Tuning an antibody Fv against Blastocystis cystatin-B

A tryptophan on a beta strand is the landmark of this site on Blastocystis cystatin-B. The site also includes a histidine, an aspartate, a loop phenylalanine, a Val-Val-Ala-Gly stretch and the N-terminal segment. All structures and binding effects described here were computed, and only experiments could confirm them.

Target: MLCGGTTEAVVDERVKEVAMKMKGEVEKQANESFSTFEPVEAMTQVVAGTNYFIKVDVGNGKAVFMRVWDHFGDLSLTSIQTGKTLGDKLEYF

Starting Fv: VH: QVQLPESGPRLVKPSETLSLTCSVSGESVTNNVYVITWIRQHPGKGLEWIGNISLSGRAYYSPSLKTRLTISIDTSKNQFYLRLNSATAADTAVYYCAREGPIYNPERGWDVPSFVWGQGTTVTVSS VL: DIVMTQSPLSLPVTPGEPASISCRSSQSLVVNNGNNWLDWYLQKPGQSPQLLIYLASNRASGVPDRFSGSGSGTYFTLKISRVEAEDVGVYYCMQLLQRQHTFGQGTKVEIK

In silico complex, binder last:
């Protein structure tokens, strides 16, 4: 059986750490600075390491979604989705 | 399809620097995440991990080679470089680069682990 | 370092018969949810290694179903249900639990 597919994850210390370490790169890709940056939802996926999918509350009802590959603690920002709201569903992307 | 041809001088004199280039094609460096991993295979022997580098430029090295080894990246050229200073006969090997990391699998509809090897290039360290 | 030990190192086979290769690690390779960070590779004569099995038991894309992997923790097995002439070469296991990957010594499979 292939290990894959996404699983809901608790926004624990590791999820928060991953999001905060990637904040600078997210801001660069979004061309925007975020004074509010609060991870509120996450999914994970086993892929020779872990893919994290994180919904971040950026204030004023808006959200940014990020996808990060964690390879032995070495984090790589795979992509972001902007123009999102807190109510938008976090899905595989 | 991802391809990773390695290139560089096939003969290196002792004490000189062994320099190799890994050229990645079939995959955009800026739109995917992975590491490039360097592995060598000594004549008639097994495989040895020697180091890797992420797309951000962070590199890690085998402890036995750390003092002599530099791995670097030029993202604008999709090229990865290996430099091994002060070469000795013990560095004679086939050198591989490999793409390590998730890749989208259309049959499953999500990413799977991937480890794709280049063709390898033989480097001989000899007078 | 995690030491990977393969057995046998040489495996002469008759086409059509099964083959089995074992790989033992000096540390458990199990991580969350029972996944094992172990790959199997085949290096055919004159070629680079190619991935056969990832996460101990998953066949890579395009790998025939005669290849299967099993095991957990410190002991792993690669089986070929019916060996074909194209299966000759050196088989390696590799652990991916640590950033510095380590390989078994290799098992040379050749036709009797």
């Amino acid at each position: 059986m292939l290990c894959g597919g996404t699983t809901e994850a608790v926004v624990d210390e590791r999820v928060k750490e991953v999001a905060m370490k990637m904040k600078g790169e997210v801001e660069k890709q979004a061309n925007e600075s975020f004074s509010t940056f609060e991870p509120v939802e996450a999914m994970t996926q086993v892929v020779a390491g872990t893919n994290y999918f994180i919904k971040v509350d950026v204030g004023n009802g808006k959200a940014v979604f990020m996808r990060v590959w964690d390879h032995f603690g070495d984090l790589s920002l795979t992509s972001i989705q902007t123009g999102k709201t807190l109510g938008d569903k976090l899905e595989y992307f | 399809q991802v391809q990773l041809p390695e290139s560089g001088p096939r003969l290196v004199k002792p004490s000189e620097t062994l320099s190799l280039t890994c050229s990645v094609s079939g995959e955009s460096v800026t739109n995917n995440v992975y590491v490039i991993t360097w592995i060598r295979q000594h004549p008639g022997k097994g495989l040895e991990w020697i180091g890797n580098i992420s797309l951000s430029g962070r590199a890690y090295y085998s402890p036995s080679l750390k003092t002599r080894l530099t791995i670097s990246i030029d993202t604008s050229k999709n090229q990865f470089y290996l430099r091994l200073n002060s070469a000795t006969a013990a560095d004679t090997a086939v050198y591989y680069c490999a793409r390590e990391g998730p890749i989208y699998n259309p049959e499953r509809g999500w990413d799977v682990p991937s480890f794709v090897w280049g063709q390898g290039t033989t480097v001989t360290v000899s007078s | 370092d995690i030491v990977m030990t393969q057995s046998p190192l040489s495996l002469p086979v008759t086409p059509g018969e099964p083959a089995s290769i074992s790989c033992r690690s000096s540390q458990s390779l199990v991580v969350n949810n029972g996944n094992n960070w172990l790959d199997w590779y085949l290096q055919k004569p004159g070629q680079s290694p190619q991935l056969l099995i990832y996460l101990a038991s998953n066949r890579a894309s395009g790998v025939p179903d005669r290849f299967s992997g099993s095991g957990s923790g410190t002991y792993f097995t690669l089986k070929i249900s019916r060996v074909e002439a194209e299966d000759v070469g050196v088989y390696y296991c590799m652990q991916l639990l640590q950033r510095q990957h380590t390989f078994g010594q290799g098992t040379k499979v050749e036709i009797k």

Numbering is sequential along each chain, with no antibody scheme applied. Initially, heavy-chain Val33 and Val35 lay against target Trp69, while light-chain Arg99 and His101 met target Phe72. Each mutant was made from the best design so far, called the template.

Light-chain Leu96Ser was a poorer predicted binder. The leucine, in CDR-L3, had only grazed target Phe72, and the mutant could not be placed reliably on the target. A small polar residue may have left the loop less well supported, but no dependable contacts were available to check that.

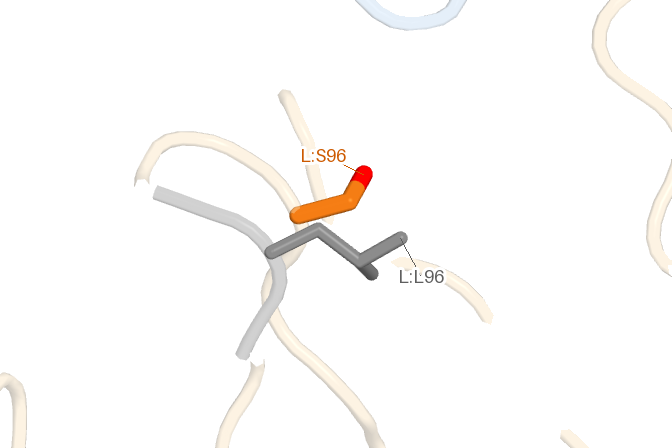
Light-chain Leu96Ser is shown with the old side chain gray and the new one orange, with no target residue (blue in these close-ups) near enough to draw. Only one of the repeated predictions is pictured each time, with dashes for its possible hydrogen bonds; the discussion ignores those that don't recur across predictions.

Light-chain Asn58Asp was predicted to diminish binding. This CDR-L2 asparagine had no consistent partner, and the aspartate merely brushed target Cys3. A negative charge may be unwelcome beside the target's N-terminal segment, although such faint contact explains little.

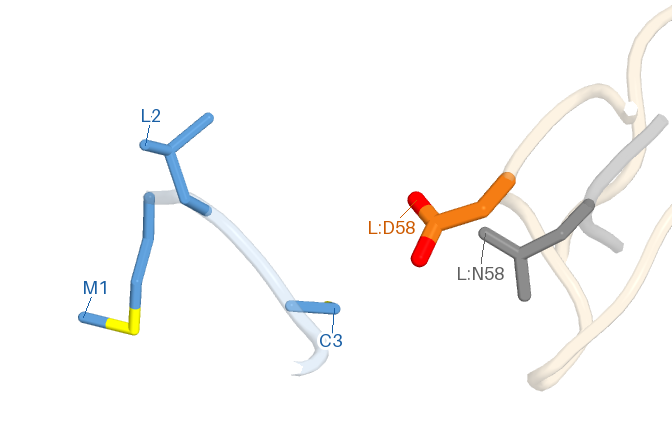
Light-chain Asn58Asp is shown with target Met1, Leu2 and Cys3.

Heavy-chain Arg58Tyr gave a large predicted loss. The CDR-H2 arginine had been just within reach of target Asp74, and the tyrosine version yielded no trustworthy binding orientation. Removing a positive charge near that carboxylate plausibly cost more than the marginal contact would suggest.

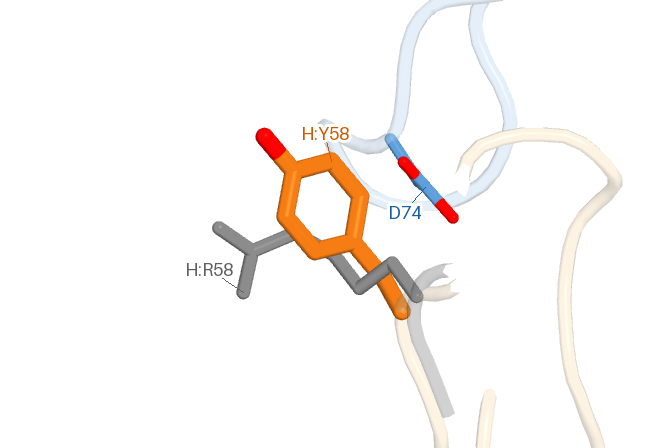
Heavy-chain Arg58Tyr is overlaid on the earlier design's pose beside target Asp74.

Heavy-chain Ser54Phe/Arg108Lys was a far poorer predicted binder. Neither Ser54 in CDR-H2 nor Arg108 in CDR-H3 had touched the target consistently, and the mutant's placement was uncertain. A bulky ring might have crowded the interface, or lysine might have been an inadequate substitute for arginine, but neither change was tested alone.

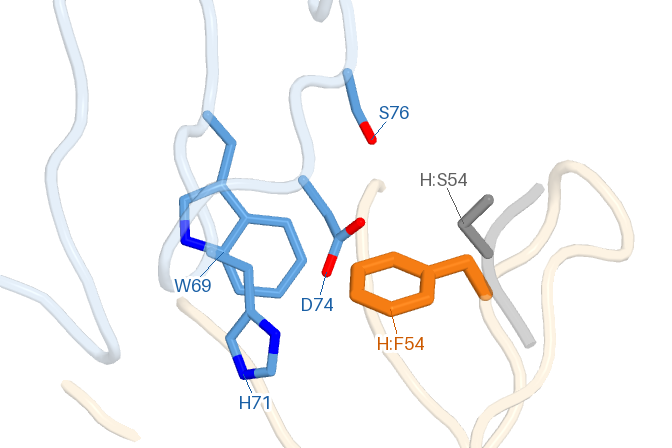
Heavy-chain Ser54Phe appears with target Trp69, His71, Asp74 and Ser76.

Heavy-chain Tyr34Phe/light-chain Asn35Phe produced a predicted gain, and both changes entered the template. In CDR-H1, either ring only skimmed target Trp69. In CDR-L1, phenylalanine packed against target Val46, a nonpolar side chain that asparagine had scarcely reached. Light-chain Trp37 also picked up target Val47, and light-chain Arg99 formed a salt bridge with target Asp74. The new packing is a tempting explanation, but the credit belongs to the pair.

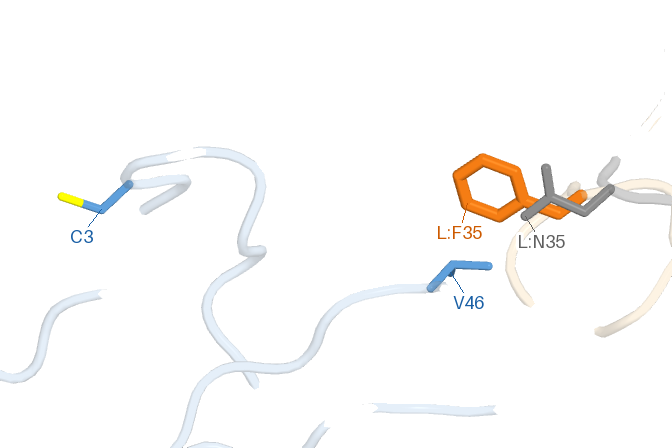
Light-chain Asn35Phe is drawn with target Cys3 and Val46.

Light-chain Leu96Val left predicted binding about the same and was not kept. Like leucine, valine made only glancing contact with target Phe72. Taken with the serine result, this suggests that nonpolar character mattered more here than exact length.

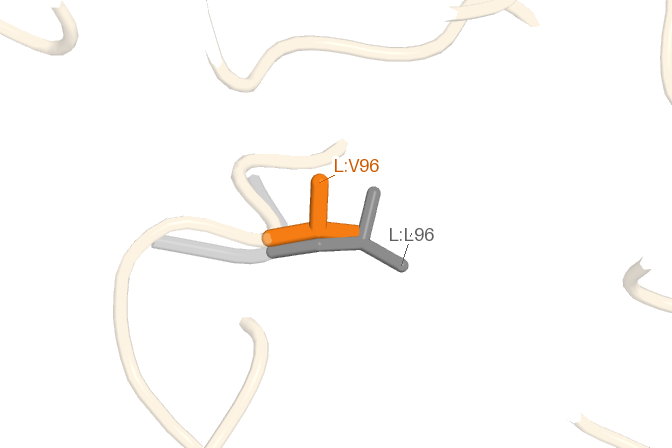
Light-chain Leu96Val is shown with no target residue close enough to draw.

For heavy-chain Glu100Leu, the predicted effect was negative. The CDR-H3 glutamate had hydrogen-bonded to target His71, whereas leucine lay against target Ala48 and Phe72, and the Fv shifted. Heavy-chain Val35, Ser54 and Tyr60 gained packing with target Ala48, Trp69 and His71, respectively, while heavy-chain Val33, Pro102 and Tyr104 lost it with target Thr78, Trp69 and Tyr92. The directional bond probably helped set an orientation that new hydrophobic contact could not maintain.

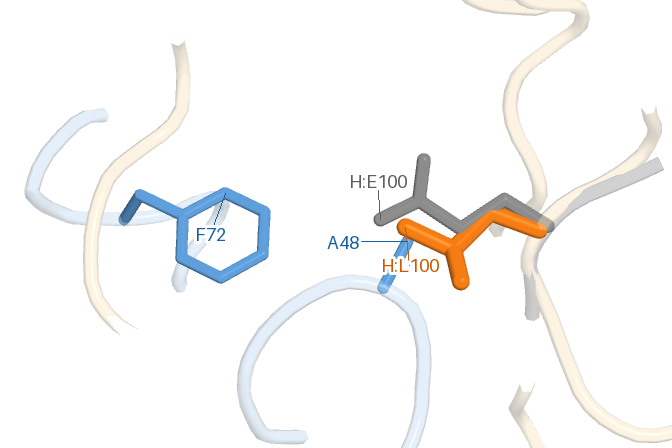
Heavy-chain Glu100Leu is shown with target Ala48 and Phe72, with the old binder overlaid on the new pose.

Heavy-chain Val35Gln had a neutral predicted effect, so valine stayed. Glutamine preserved this CDR-H1 position's packing against target Trp69 and His71, and its amide added hydrogen bonds to target His71 and Asp74. However, light-chain His101 lost its packing with target Phe72. That loss, or the cost of stripping water from an amide, may have offset the new bonds.

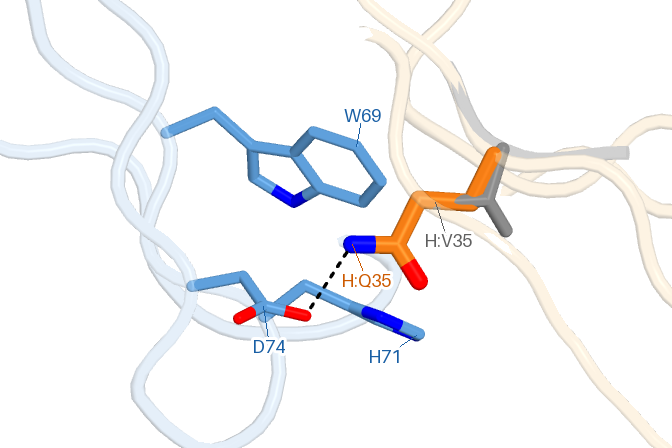
Heavy-chain Val35Gln appears beside target Trp69, His71 and Asp74.

Heavy-chain Val33Pro was predicted to boost binding and was carried forward. Both residues rested on target Trp69, Ser76 and Thr78, and the one added contact was between light-chain Phe35 and target Leu2. Since the local partners were unchanged, proline may have helped by restricting the CDR-H1 backbone while presenting a compact nonpolar ring to the target's strands.

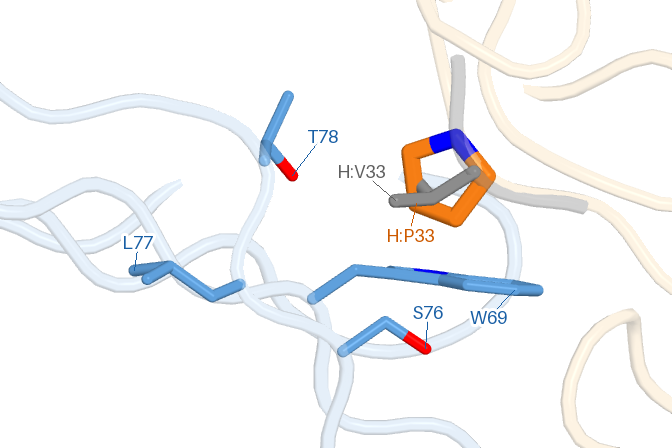
Heavy-chain Val33Pro is shown with target Trp69, Ser76, Leu77 and Thr78.

Light-chain Phe35Ser brought neither a predicted gain nor a loss, and the template kept phenylalanine. The ring had covered target Met1, Leu2, Cys3 and Val46, of which serine retained only Val46. Heavy-chain Pro113 and light-chain Tyr54 and Leu55 also stopped packing against target Cys3. Much of this N-terminal packing therefore seemed dispensable, a further reason not to credit the earlier paired gain to this ring alone.

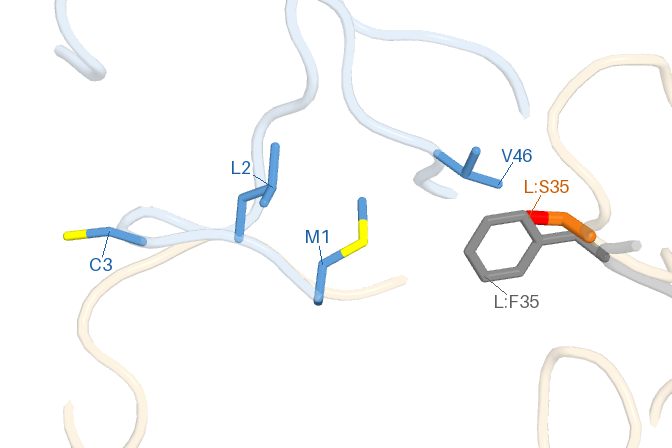
Light-chain Phe35Ser is drawn with target Met1, Leu2, Cys3 and Val46.

Heavy-chain Tyr60Trp was a comparable predicted binder and was not adopted. In CDR-H2, tryptophan still leaned on target Asp74 but lacked tyrosine's hydrogen bond to it, and the salt bridge from light-chain Arg99 to that aspartate disappeared too. Heavy-chain Trp110 gained a hydrogen bond to the backbone of target Gly4, which may have compensated.

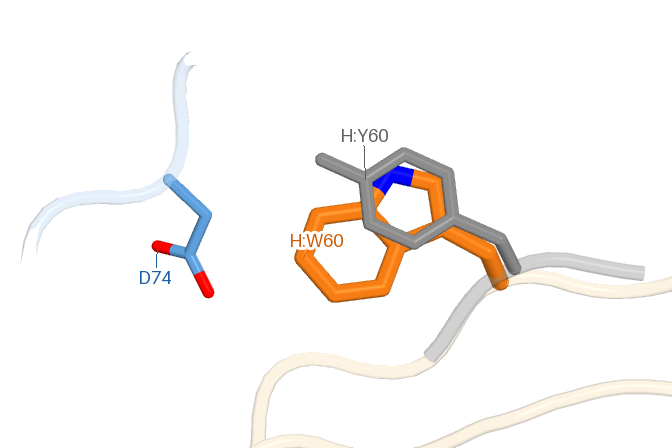
Heavy-chain Tyr60Trp appears next to target Asp74.

Light-chain Asn36Asp made no appreciable difference to predicted binding, and the template stood. Neither residue at this CDR-L1 position engaged the target in a sustained way, which presumably let the added charge be tolerated.

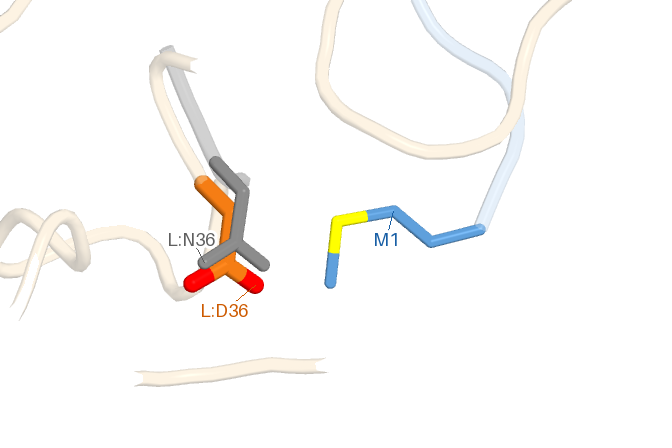
Light-chain Asn36Asp is shown with target Met1.

Heavy-chain Pro33Ser resulted in a predicted loss. Where proline had sat against target Trp69, Ser76 and Thr78, serine only brushed Trp69 and Thr78. Heavy-chain Pro113 also lost its packing with target Ala48, although heavy-chain Trp110 gained a bond to the backbone of target Gly4. Serine is more polar and leaves the backbone freer, so the results at this position fit a preference for both nonpolar packing and rigidity.

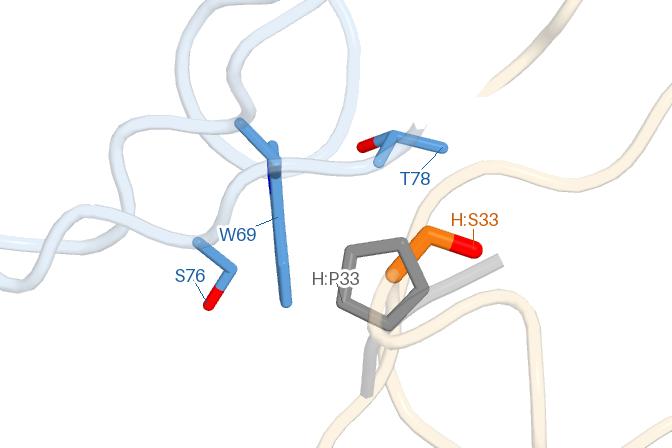
Heavy-chain Pro33Ser is drawn with target Trp69, Ser76 and Thr78.

Heavy-chain Thr30Ile/Gly101Ala was predicted to diminish binding. Position 30 in CDR-H1 had no regular target partner with either residue. In CDR-H3, glycine had lightly touched target Ala48 and Trp69, while alanine grazed only Trp69, and heavy-chain Pro113 lost its packing with target Cys3, Val47 and Ala48. Glycine allows backbone shapes that alanine resists, so the loop may have been disturbed, though the isoleucine cannot be excluded as a cause.

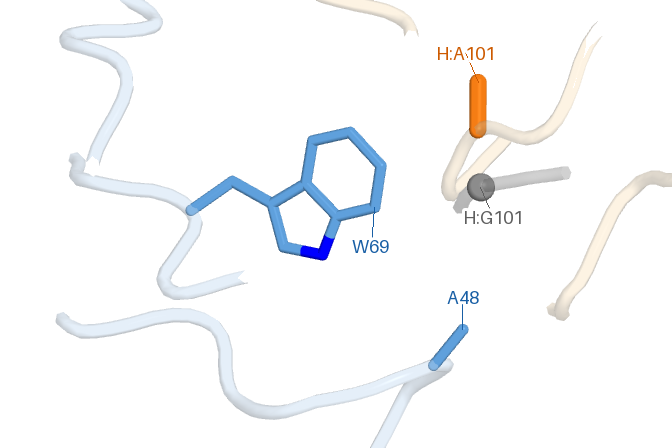
Heavy-chain Gly101Ala appears with target Ala48 and Trp69.

The predicted effect of light-chain Asn32Ala/Arg99Lys was strongly negative. Position 32 in CDR-L1 had no lasting target contact before or after. In CDR-L3, arginine had packed against target Phe72, hydrogen-bonded to its backbone and formed a salt bridge with target Asp74. Lysine kept only the packing, and light-chain His101 lost its own contact with that ring. The likeliest reading is that arginine's broad guanidinium group linked partners that a single amine could not, but this change was not isolated.

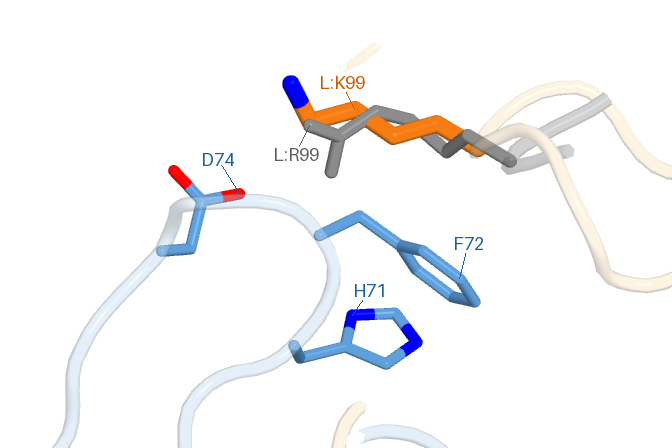
Light-chain Arg99Lys is shown with target His71, Phe72 and Asp74.

With heavy-chain Asn31Glu, predicted binding was essentially unchanged, and asparagine was retained. Both side chains only skimmed target Thr78, so this CDR-H1 position apparently had room for extra length and charge without profiting from either.

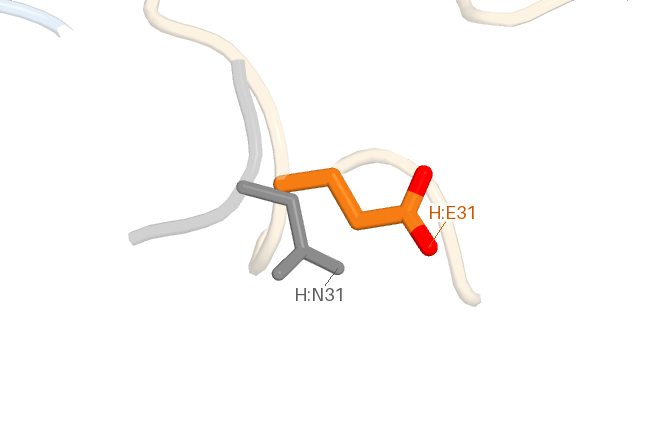
Heavy-chain Asn31Glu is shown with no target residue near enough to include.

Light-chain Trp37Tyr was a better predicted binder and became the template. The CDR-L1 tryptophan had packed along target Val46, Val47, Ala48 and Gly49, whereas tyrosine made only light contact with Val46, Val47 and Gly49. The contacts do not explain the gain. Possibly the smaller ring let this stretch of the target sit more comfortably against the Fv.

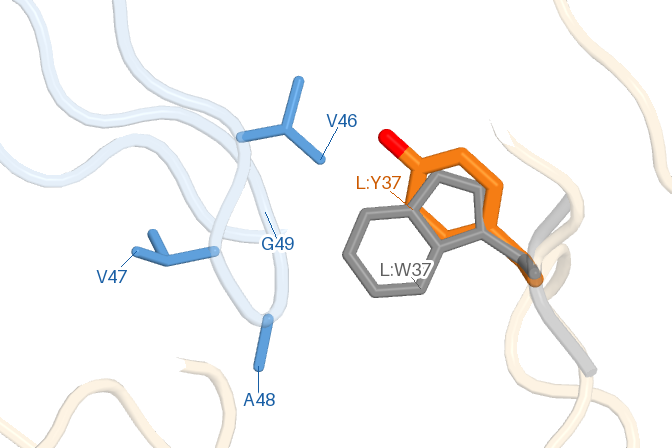
Light-chain Trp37Tyr is drawn with target Val46, Val47, Ala48 and Gly49.

The best design overall combined heavy-chain Val33Pro/Tyr34Phe with light-chain Asn35Phe/Trp37Tyr. It was a far better predicted binder than the starting Fv, with moderate confidence in the modelled interface.

Final Fv: VH: QVQLPESGPRLVKPSETLSLTCSVSGESVTNNPFVITWIRQHPGKGLEWIGNISLSGRAYYSPSLKTRLTISIDTSKNQFYLRLNSATAADTAVYYCAREGPIYNPERGWDVPSFVWGQGTTVTVSS VL: DIVMTQSPLSLPVTPGEPASISCRSSQSLVVNNGFNYLDWYLQKPGQSPQLLIYLASNRASGVPDRFSGSGSGTYFTLKISRVEAEDVGVYYCMQLLQRQHTFGQGTKVEIK

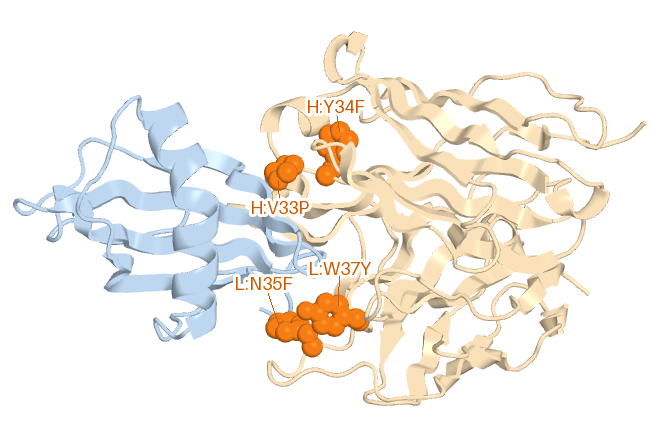
The whole final complex is shown with the target pale blue, the binder pale orange and the side chains that differ from the start as orange spheres.

For this target, the predictions favored compact nonpolar packing over its Trp69, especially proline at heavy-chain 33, alongside heavy-chain Val35 (where glutamine also served) and Pro102. Around target His71, Phe72 and Asp74, they favored specific polar partners: glutamate at heavy-chain 100, arginine at heavy-chain 58 and probably arginine at light-chain 99, with tyrosine or tryptophan at heavy-chain 60. Beside target Val46 to Gly49, tyrosine was preferred to tryptophan at light-chain 37. The final model also placed heavy-chain Trp110 on target Gly4, Gly5 and Tyr92, heavy-chain Asp111 against target Arg67, and heavy-chain Pro113 on target Val47 and Ala48, though none of these was varied.

The predictions argued against serine at heavy-chain 33 or light-chain 96, aspartate at light-chain 58, and trading the charged partners of target His71 and Asp74 for leucine or tyrosine. Extra bulk at heavy-chain 54 or 101 was suspect, on the evidence of paired changes only. Overall, they favored keeping the polar network intact and adjusting the shape of the side chains around it, since more contact alone did not reliably make a better predicted binder.